# Reworking a helical minibinder against a thioredoxin family protein

The target is a thioredoxin family protein from Hydrogenimonas, possibly just one domain of it. Many members of this family use a pair of cysteines for redox chemistry. The starting design is a 63-residue helical minibinder. Everything below, structures and outcomes alike, is computed; nothing has been measured.

Target sequence: MRGIIAAVMMLCSLLEASTIRWYGTFDAALEASRSSGKPMFVVLVERGCGECRQLFVSALRRERIVRLVNGKTIPVIVTKENEDYPIELLYTLEYPAIFLLSPREVLLKPPVTGAVDAALLEEKIFDEL

Starting design: QEKEEVKKILKEYPQISTDDFDLLVDFAYVKQKLAKAAKKGSGKAKSLLKRLKRILRRIERKQ

A model of the two together, with the target as the first chain:
């Protein structure tokens, strides 16, 4: 059972899973990014944030967005309250904030913040991926 | 015993997938706190481990 949840999630991605497979810590995502060569899709949230919830139940549920995130990136969710991410690199005044970072922690695109829909993600984050 | 269990659970669940936003955020928050507490040897690791186990069980039941 202990590895079944992870294995099932991997199998679901092969069958076009309906949800993103999130890393929960920046360091784990960075390690995975370096191993795979894929950029990190970092979603920085503030707890109790209505626009953060809206992002997750709308744009990040779209089949095309799920395919792009799971297939081309290492997705990670980080919280402002933990401050266990590169604060100076991932600086923002608005939440949610989305950052696309290379395996070397270089910001590849301008951050996208606030009210984020699927079209904005495709245009600003996934363009040229 | 508890230190070994913390190491095991942090390695065993590197990723999760759920449609429950609150559980996802709780997972990220608690997992990061647990990883930090384990590095520092903080006494909070025991309670954080219990919270993470509850979160993981709830995610599993919703799958």
């Amino acid at each position: 059972m202990r590895g079944i949840i992870a294995a099932v999630m991997m199998l679901c991605s092969l069958l076009e899973a309906s949800t993103i497979r999130w890393y929960g810590t920046f360091d784990a995502a960075l390690e995975a990014s370096r191993s795979s060569g894929k950029p990190m899709f970092v979603v920085l949230v503030e707890r109790g944030c209505g626009e953060c919830r809206q992002l997750f139940v709308s744009a990040l549920r779209r089949e095309r967005i799920v395919r792009l995130v799971n297939g081309k990136t290492i997705p990670v969710i980080v919280t402002k309250e933990n401050e266990d991410y590169p604060i100076e690199l991932l600086y923002t005044l608005e939440y949610p904030a989305i950052f696309l970072l290379s395996p070397r922690e270089v910001l590849l695109k301008p951050p996208v913040t606030g009210a984020v829909d699927a079209a904005l993600l495709e245009e600003k984050i996934f363009d040229e991926l | 015993q508890e230190k070994e269990e913390v190491k095991k659970i942090l390695k065993e669940y590197p990723q999760i997938s759920t449609d429950d936003f609150d559980l996802l955020v709780d997972f990220a928050y608690v997992k990061q706190k647990l990883a930090k507490a384990a590095k520092k040897g903080s006494g909070k690791a025991k309670s954080l481990l219990k919270r993470l186990k509850r979160i993981l069980r709830r995610i599993e039941r919703k799958q």

In the modelled complex, the binder sits mainly through its second helix and the loop before it. In that loop, Gln15, Ile16 and Ser17 run along the target's loop at Arg21, Trp22 and Tyr23. At the start of helix 2, the binder's Phe21 packs against target Cys52, Arg53 and Phe56, and its Leu24 reaches target Trp22, Phe56 and Ile77. Binder Asp22 and Asp26 form salt bridges with target Arg53 and Arg47. Further along, Tyr29, Lys31 and Gln32 meet a more polar stretch containing target Thr25, Asn82 and Asp84. Helix 1 adds a few contacts with the target's first residues, and helix 3 adds little.

Each mutant below is compared with the baseline, meaning the best design so far.

## 1. Glu12→Asn / Tyr29→Phe / Lys31→Tyr

This triple mutant is predicted to be strongly destabilizing, so the starting design remains the baseline. Before the swaps, Glu12 touches target Arg2, Tyr29 packs on target Arg47 and Asn82, and Lys31 packs on target Thr25. Afterwards the model finds no dependable placement, so there are no new contacts to read. Phe29 lacks tyrosine's hydroxyl in a polar neighbourhood, which may contribute, but three swaps together leave the blame unassigned.

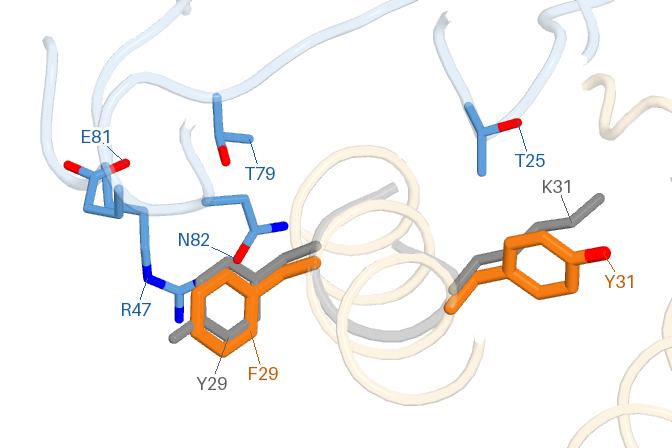
Tyr29→Phe and Lys31→Tyr near target Thr25, Arg47, Thr79, Glu81 and Asn82, with the old side chains gray, the new ones orange and the target's residues blue. Throughout, dashed lines are the polar contacts of just the one model drawn; the text counts only contacts that most of the models share.

## 2. Phe27→His / Lys31→Tyr

Computed binding goes down sharply, and the baseline stays put. Phe27, in helix 2, packs on target Gly24, while Lys31 lies against target Thr25. Once again the model offers no trustworthy pose for the mutant. Histidine is more polar than phenylalanine, so it may suit a packing position less well. Tyr31 is also present in the previous mutant, yet neither test isolates it.

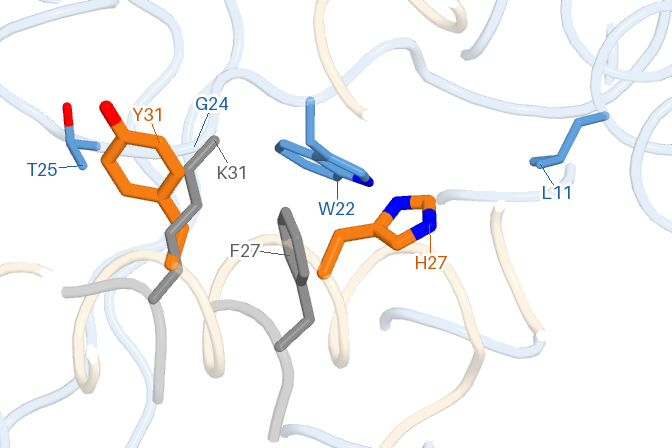
Phe27→His and Lys31→Tyr near target Leu11, Trp22, Gly24 and Thr25.

## 3. Lys31→Leu

The modelled interface improves by a large margin, and this single swap is carried forward as the new baseline. Lys31 packs only on target Thr25; Leu31 packs on both Gly24 and Thr25 of the target. The binder's Phe27 loses its own packing on Gly24 in the process. A likely reason for the gain is that leucine is nonpolar and can sit against this small patch without burying a charge.

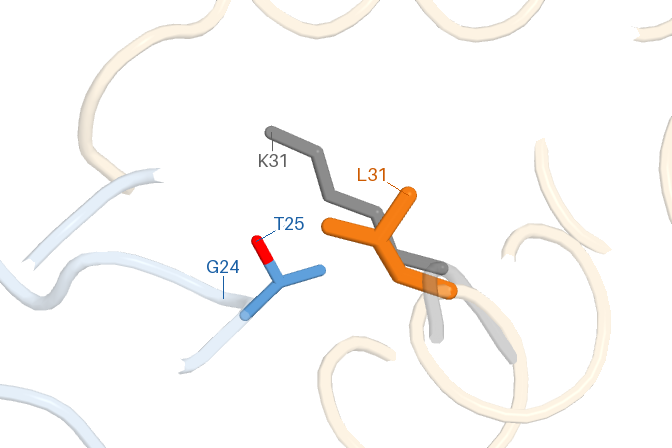
Lys31→Leu beside target Gly24 and Thr25.

## 4. Leu31→Asn

This mutant is inferior by the score, so Leu31 stays in the baseline. Asn31 makes only slight contact with target Gly24 and Thr25, where leucine packs firmly. Phe27 regains its packing on Gly24, but Tyr29 loses a contact with target Thr79. Asparagine is shorter and more polar than leucine, which probably makes it a weaker packing partner here.

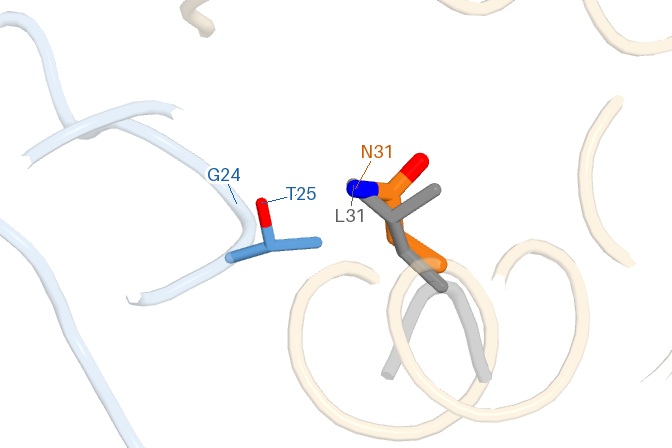
Leu31→Asn beside target Gly24 and Thr25.

## 5. Ile16→Arg / Ser17→Pro / Lys36→Glu

The combination is predicted to be very harmful and is dropped. In the baseline, Ile16 pairs backbone to backbone with target Trp22, Ser17 hydrogen-bonds to target Thr19 and to the backbone of Ile20, and Lys36 hydrogen-bonds to the backbone of target Asn82. The mutant has no reliable pose. Reversing the charge at position 36 is one possible contributor, but the swaps cannot be separated.

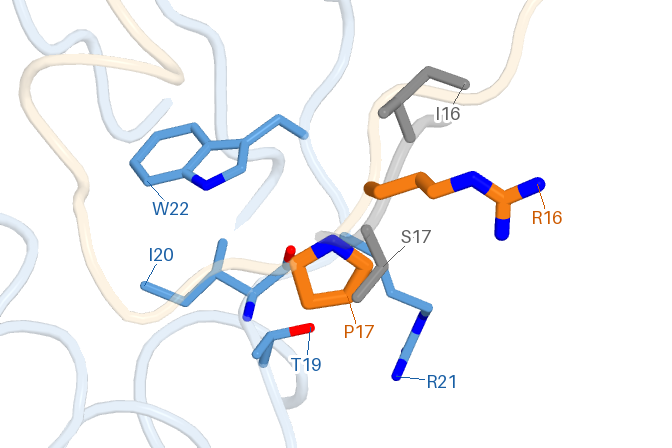
Ile16→Arg and Ser17→Pro laid onto the earlier design's pose, near target Thr19, Ile20, Arg21 and Trp22.

## 6. Asp22→Glu / Leu24→Val / Ala28→Ser

Computed binding falls a long way, and the baseline is unchanged. Asp22 holds a salt bridge with target Arg53, Leu24 packs among target Trp22, Phe56 and Ile77, and Ala28 lies close to the target without firm packing. No confident arrangement survives the three swaps. Valine is smaller than leucine and may fill the hydrophobic site less well, though nothing here isolates that effect.

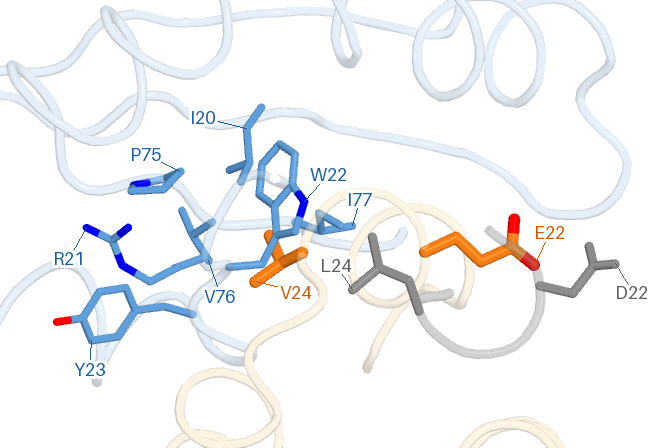
Asp22→Glu and Leu24→Val laid onto the earlier design's pose, near target residues 20 to 23 and 75 to 77.

## 7. Ala35→Asn

The score barely moves, so this swap is not carried forward. Ala35 has no steady contact with the target. Asn35 packs on target Thr25 and hydrogen-bonds to target Asp27 and Asp84, while the binder's Lys39 picks up a salt bridge with Asp84. On paper that is a richer interface, and the contacts don't explain why it brings no computed gain.

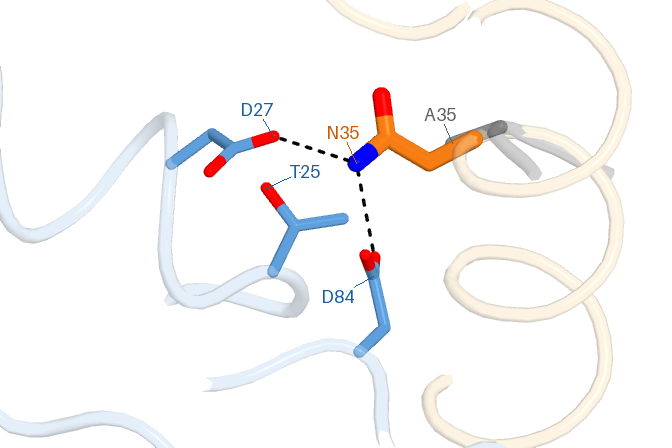
Ala35→Asn near target Thr25, Asp27 and Asp84.

## 8. Pro14→Glu / Phe21→Tyr

The pair is predicted to stabilize the complex, and both swaps join Leu31 in the new baseline. Pro14 only grazes target Trp22 and Tyr23, whereas Glu14 packs on Tyr23 and pairs backbone to backbone with target Gly24. Tyr21 keeps all of Phe21's packing on target Cys52, Arg53 and Phe56, consistent with its retained aromatic ring. The new contacts at position 14 are suggestive, but the gain belongs to the pair.

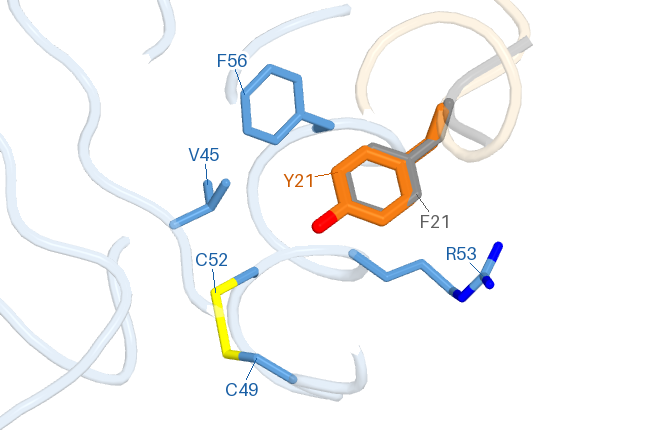
Phe21→Tyr near target Val45, Cys49, Cys52, Arg53 and Phe56.

## 9. Ser17→Thr / Gln32→Gly

This double mutant comes out level with the baseline, which therefore stands. Thr17 keeps its packing on target Arg21 but loses serine's hydrogen bonds to Thr19 and the backbone of Ile20. Gln32 has a whole network, with hydrogen bonds to target Gly24, Ile77, Thr79 and Asn82; Gly32, with no side chain to offer, scarcely brushes the target. Losing so many listed contacts at no computed cost suggests that they contribute little overall.

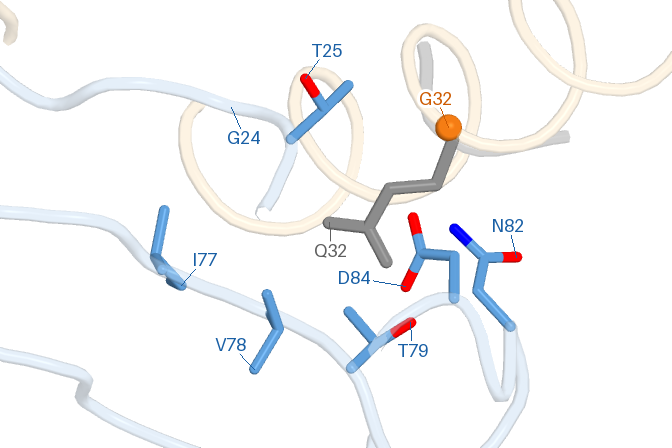
Gln32→Gly near target Gly24, Thr25, Ile77, Val78, Thr79, Asn82 and Asp84.

## 10. Asp19→Lys / Val25→Ala

The modelled interface deteriorates badly, and neither swap is kept. Asp19 sits in the loop before helix 2, where its backbone hydrogen-bonds to target Arg61. Val25 lies near target Arg47 and Ile77 with only light contact. The mutant yields no dependable pose. Alanine offers less nonpolar surface than valine, and lysine brings a positive charge near Arg61; either could matter, and this test cannot choose.

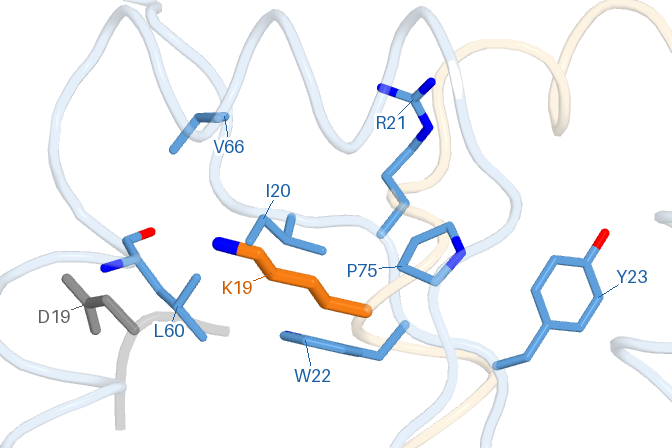
Asp19→Lys laid onto the earlier design's pose, near target Ile20, Arg21, Trp22, Tyr23, Leu60, Val66 and Pro75.

## 11. Ser17→Thr

Taken alone, this swap is predicted to be harmless, giving no reason to replace the baseline. Ser17's hydrogen bonds to target Thr19 and the backbone of Ile20 disappear, as does its firm packing on Arg21, leaving Thr17 in loose contact with all three. Both side chains are small and carry a hydroxyl, which may be why the exchange is tolerated.

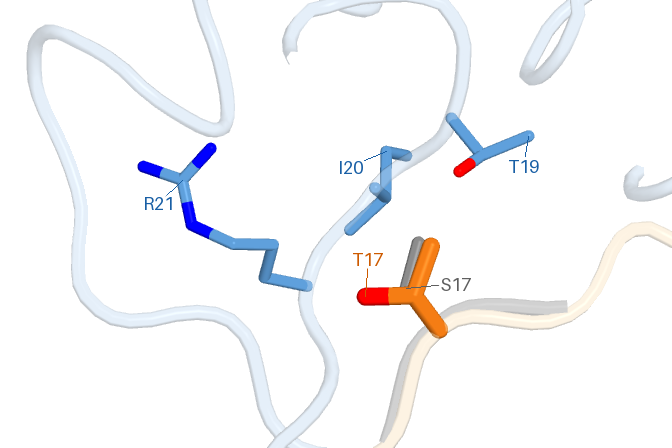
Ser17→Thr near target Thr19, Ile20 and Arg21.

## 12. Leu10→Ala / Ser17→Thr / Gln32→Gly

Computed binding goes down, and the baseline holds. Ser17→Thr / Gln32→Gly is neutral without the third swap, so the drop points to Leu10→Ala in this background. Yet residue 10, in helix 1, has no steady target contact before or after. The binder's Glu14 loses its backbone pairing with target Gly24, and Lys39 loses its salt bridge with target Asp27. Alanine's smaller nonpolar side chain may support the binder's own fold less well, but the contacts don't show this.

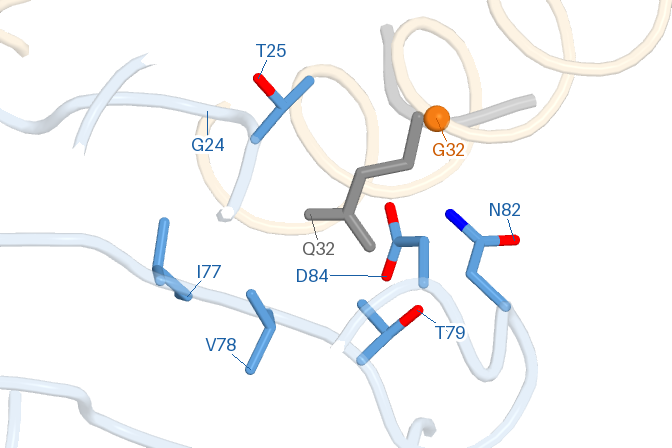
Gln32→Gly, as it appears in this triple mutant, near target Gly24, Thr25, Ile77, Val78, Thr79, Asn82 and Asp84.

## 13. Gln32→Ile

This single swap is predicted to be severely harmful, and Gln32 remains in the baseline. Isoleucine cannot reproduce glutamine's hydrogen bonds, but neither can glycine, which is tolerated alongside Thr17. The more plausible problem is a bulky, nonpolar side chain facing polar target residues such as Asn82. The model gives no reliable pose, so that remains an inference.

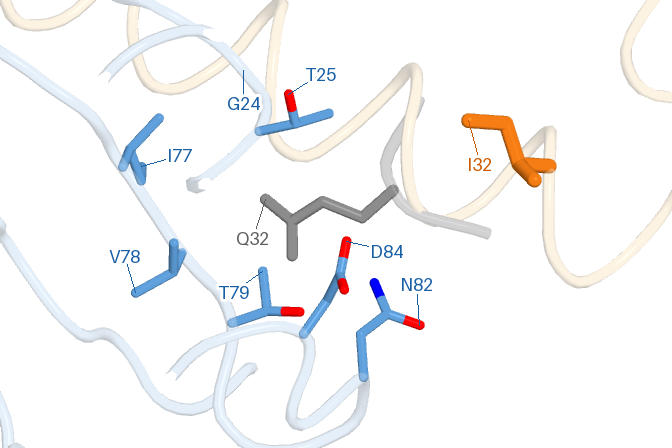
Gln32→Ile laid onto the earlier design's pose, near target Gly24, Thr25, Ile77, Val78, Thr79, Asn82 and Asp84.

## 14. Gln15→Phe / Tyr29→Phe

The double mutant is far inferior by the score, so the baseline carries on. Here the pose is readable. Phe15 packs on target Arg21 and Tyr23 but gives up glutamine's hydrogen bond to the backbone of Arg21. Phe29 keeps only Asn82 of a group that had included target Arg47, Thr79 and Glu81. The missing hydroxyl at position 29 may again hurt in polar surroundings, although the two swaps share the blame.

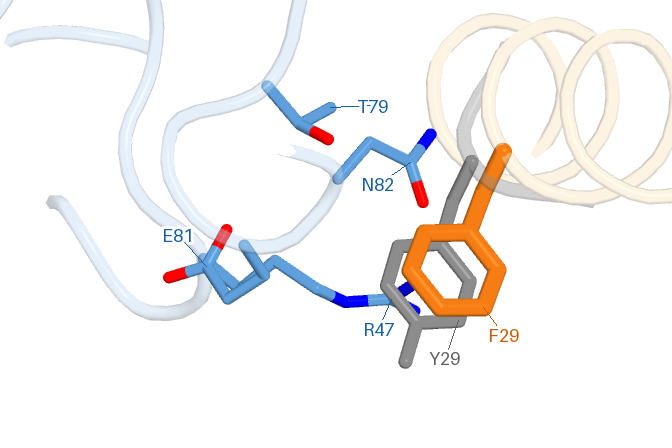
Tyr29→Phe near target Arg47, Thr79, Glu81 and Asn82.

## 15. Tyr21→Leu / Leu31→Asn

This mutant is predicted to destabilize the complex strongly, and both swaps are discarded. Leu21 still packs on target Cys52, Arg53 and Phe56 and adds Val45, while Asn31 keeps Gly24 but loses Thr25. The binder's Asp26 also loses its salt bridge with target Arg47. Asn31 alone costs less in an earlier background, so Leu21 probably adds harm, perhaps because it lacks an aromatic ring.

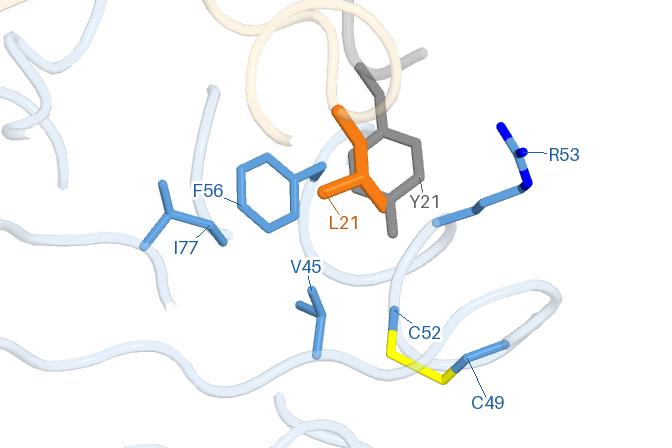
Tyr21→Leu near target Val45, Cys49, Cys52, Arg53, Phe56 and Ile77.

## 16. Asp19→Lys / Phe27→Tyr / Gln32→Gly

The trio is superior by the score and becomes the new baseline in full. Lys19 packs on target Thr19 and Arg61 and keeps the backbone hydrogen bond to Arg61. Tyr27 packs on target Gly24, which Phe27 only skims. Gly32 gives up glutamine's network, and the binder's Ala28 gains a backbone hydrogen bond to target Asn82. Since Gly32 is neutral alongside Thr17, the gain more likely comes from Lys19, Tyr27 or both, but it isn't isolated.

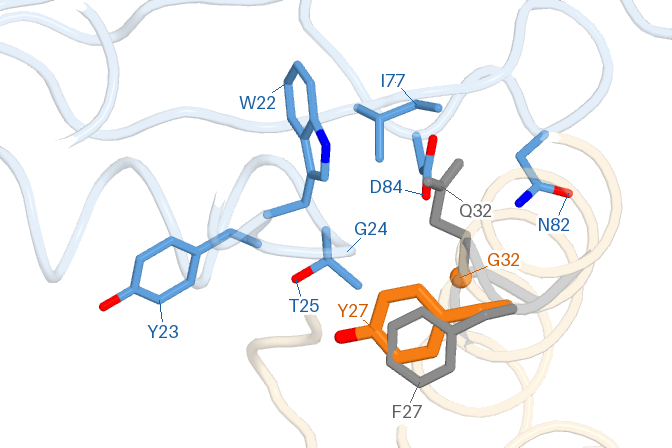
Phe27→Tyr and Gln32→Gly near target Trp22, Tyr23, Gly24, Thr25, Ile77, Asn82 and Asp84.

## 17. Ile16→Val

Computed binding is essentially unchanged, and Ile16 stays. The backbone pairing with target Trp22 survives intact, and the neighbouring Gln15 gains a hydrogen bond to the backbone of target Arg21. Valine is a slightly smaller nonpolar residue, so the tolerance is unsurprising.

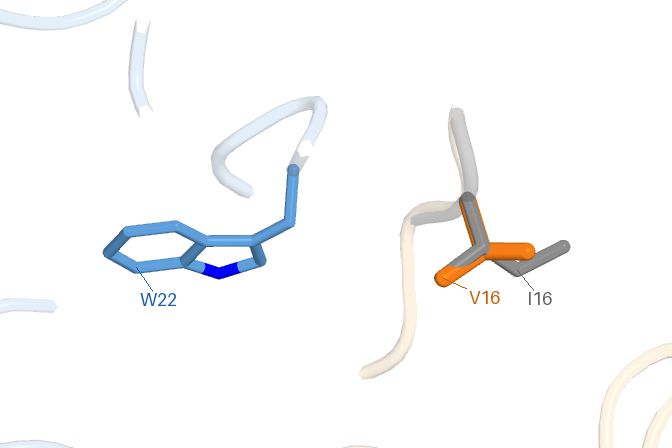
Ile16→Val beside target Trp22.

## 18. Gln1→Ser

This swap makes no real difference to the prediction, and the baseline is retained. Residue 1 lies at the binder's free N-terminal end and has no steady target contact with either side chain. A small polar-for-polar exchange away from the interface would be expected to do little.

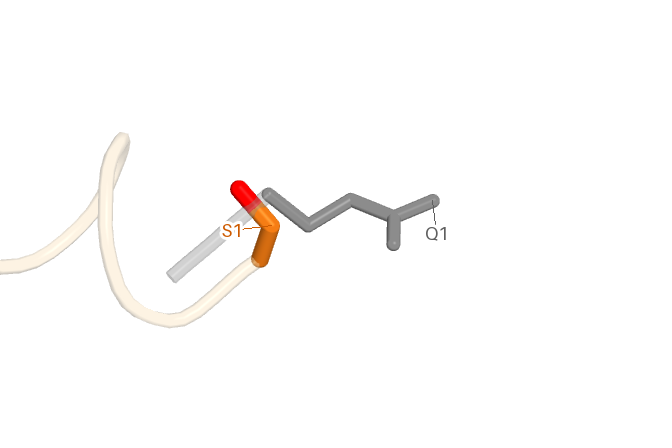
Gln1→Ser, with no target residue close enough to be drawn.

## 19. Ile16→Leu

The mutant is predicted to be harmful, to a moderate degree, so Ile16 is kept. Leu16 retains the same backbone pairing with target Trp22 that isoleucine and valine make. The listed contacts therefore don't explain the drop. The side chain's shape may matter, since leucine branches at a different point from the other two.

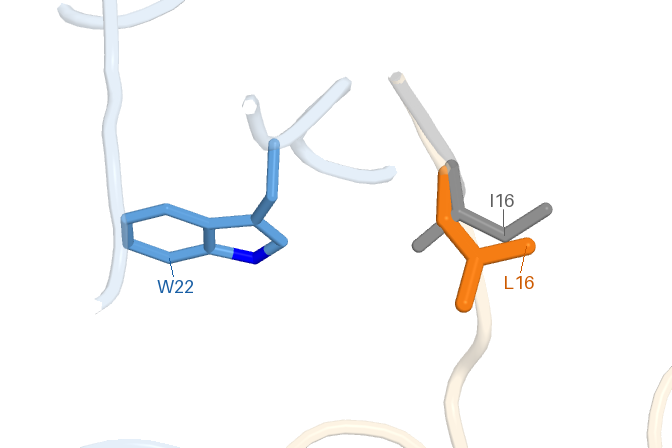
Ile16→Leu beside target Trp22.

## The final design

The best design is the baseline set by mutant 16. It differs from the start by Pro14→Glu, Asp19→Lys, Phe21→Tyr, Phe27→Tyr, Lys31→Leu and Gln32→Gly, and its computed binding is far better than the starting design's.

Final design: QEKEEVKKILKEYEQISTKDYDLLVDYAYVLGKLAKAAKKGSGKAKSLLKRLKRILRRIERKQ

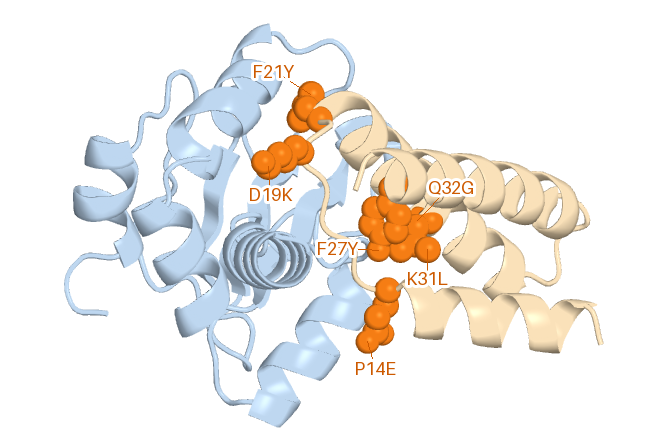
The whole final complex, with the target pale blue, the binder pale orange and the side chains that differ from the start shown as orange spheres.

## What this target wants from a binder

The clearest lesson is at position 31, beside target Gly24 and Thr25. The predictions favor leucine there: lysine and asparagine both do worse in single swaps, and tyrosine appears only in two failed combinations. Nearby, tyrosine at 27 belongs to a successful trio, while histidine appears only in a failed pair.

At position 21, facing target Cys52, Arg53 and Phe56, the predictions favor an aromatic residue. Tyrosine is in the final design, and leucine looks poor, though it was tested only alongside Asn31. Leu24 covers the neighbouring hydrophobic site, while Asp22 and Asp26 suit the positive charges of target Arg53 and Arg47. Shortening Leu24 or lengthening Asp22 has support only from a failed combination, so keeping both is the cautious choice.

In the loop, position 16 favors isoleucine or valine over leucine, and position 17 accepts serine or threonine. Glu14 and Lys19 both arrive in winning combinations, so their individual value is unproven; Lys19 also appears in a failed pair with Ala25, which makes keeping Val25 prudent.

Toward target Asn82, keep Tyr29, since phenylalanine appears there only in strongly unfavorable combinations. At position 32, avoid bulky nonpolar isoleucine; glycine is acceptable despite its sparse contacts. That is the broader caution: Asn35 adds hydrogen bonds without computed benefit, and Gly32 removes them without apparent cost. For this target, the predictions reward well-matched packing around target Gly24 and Thr25 more clearly than a longer list of polar contacts.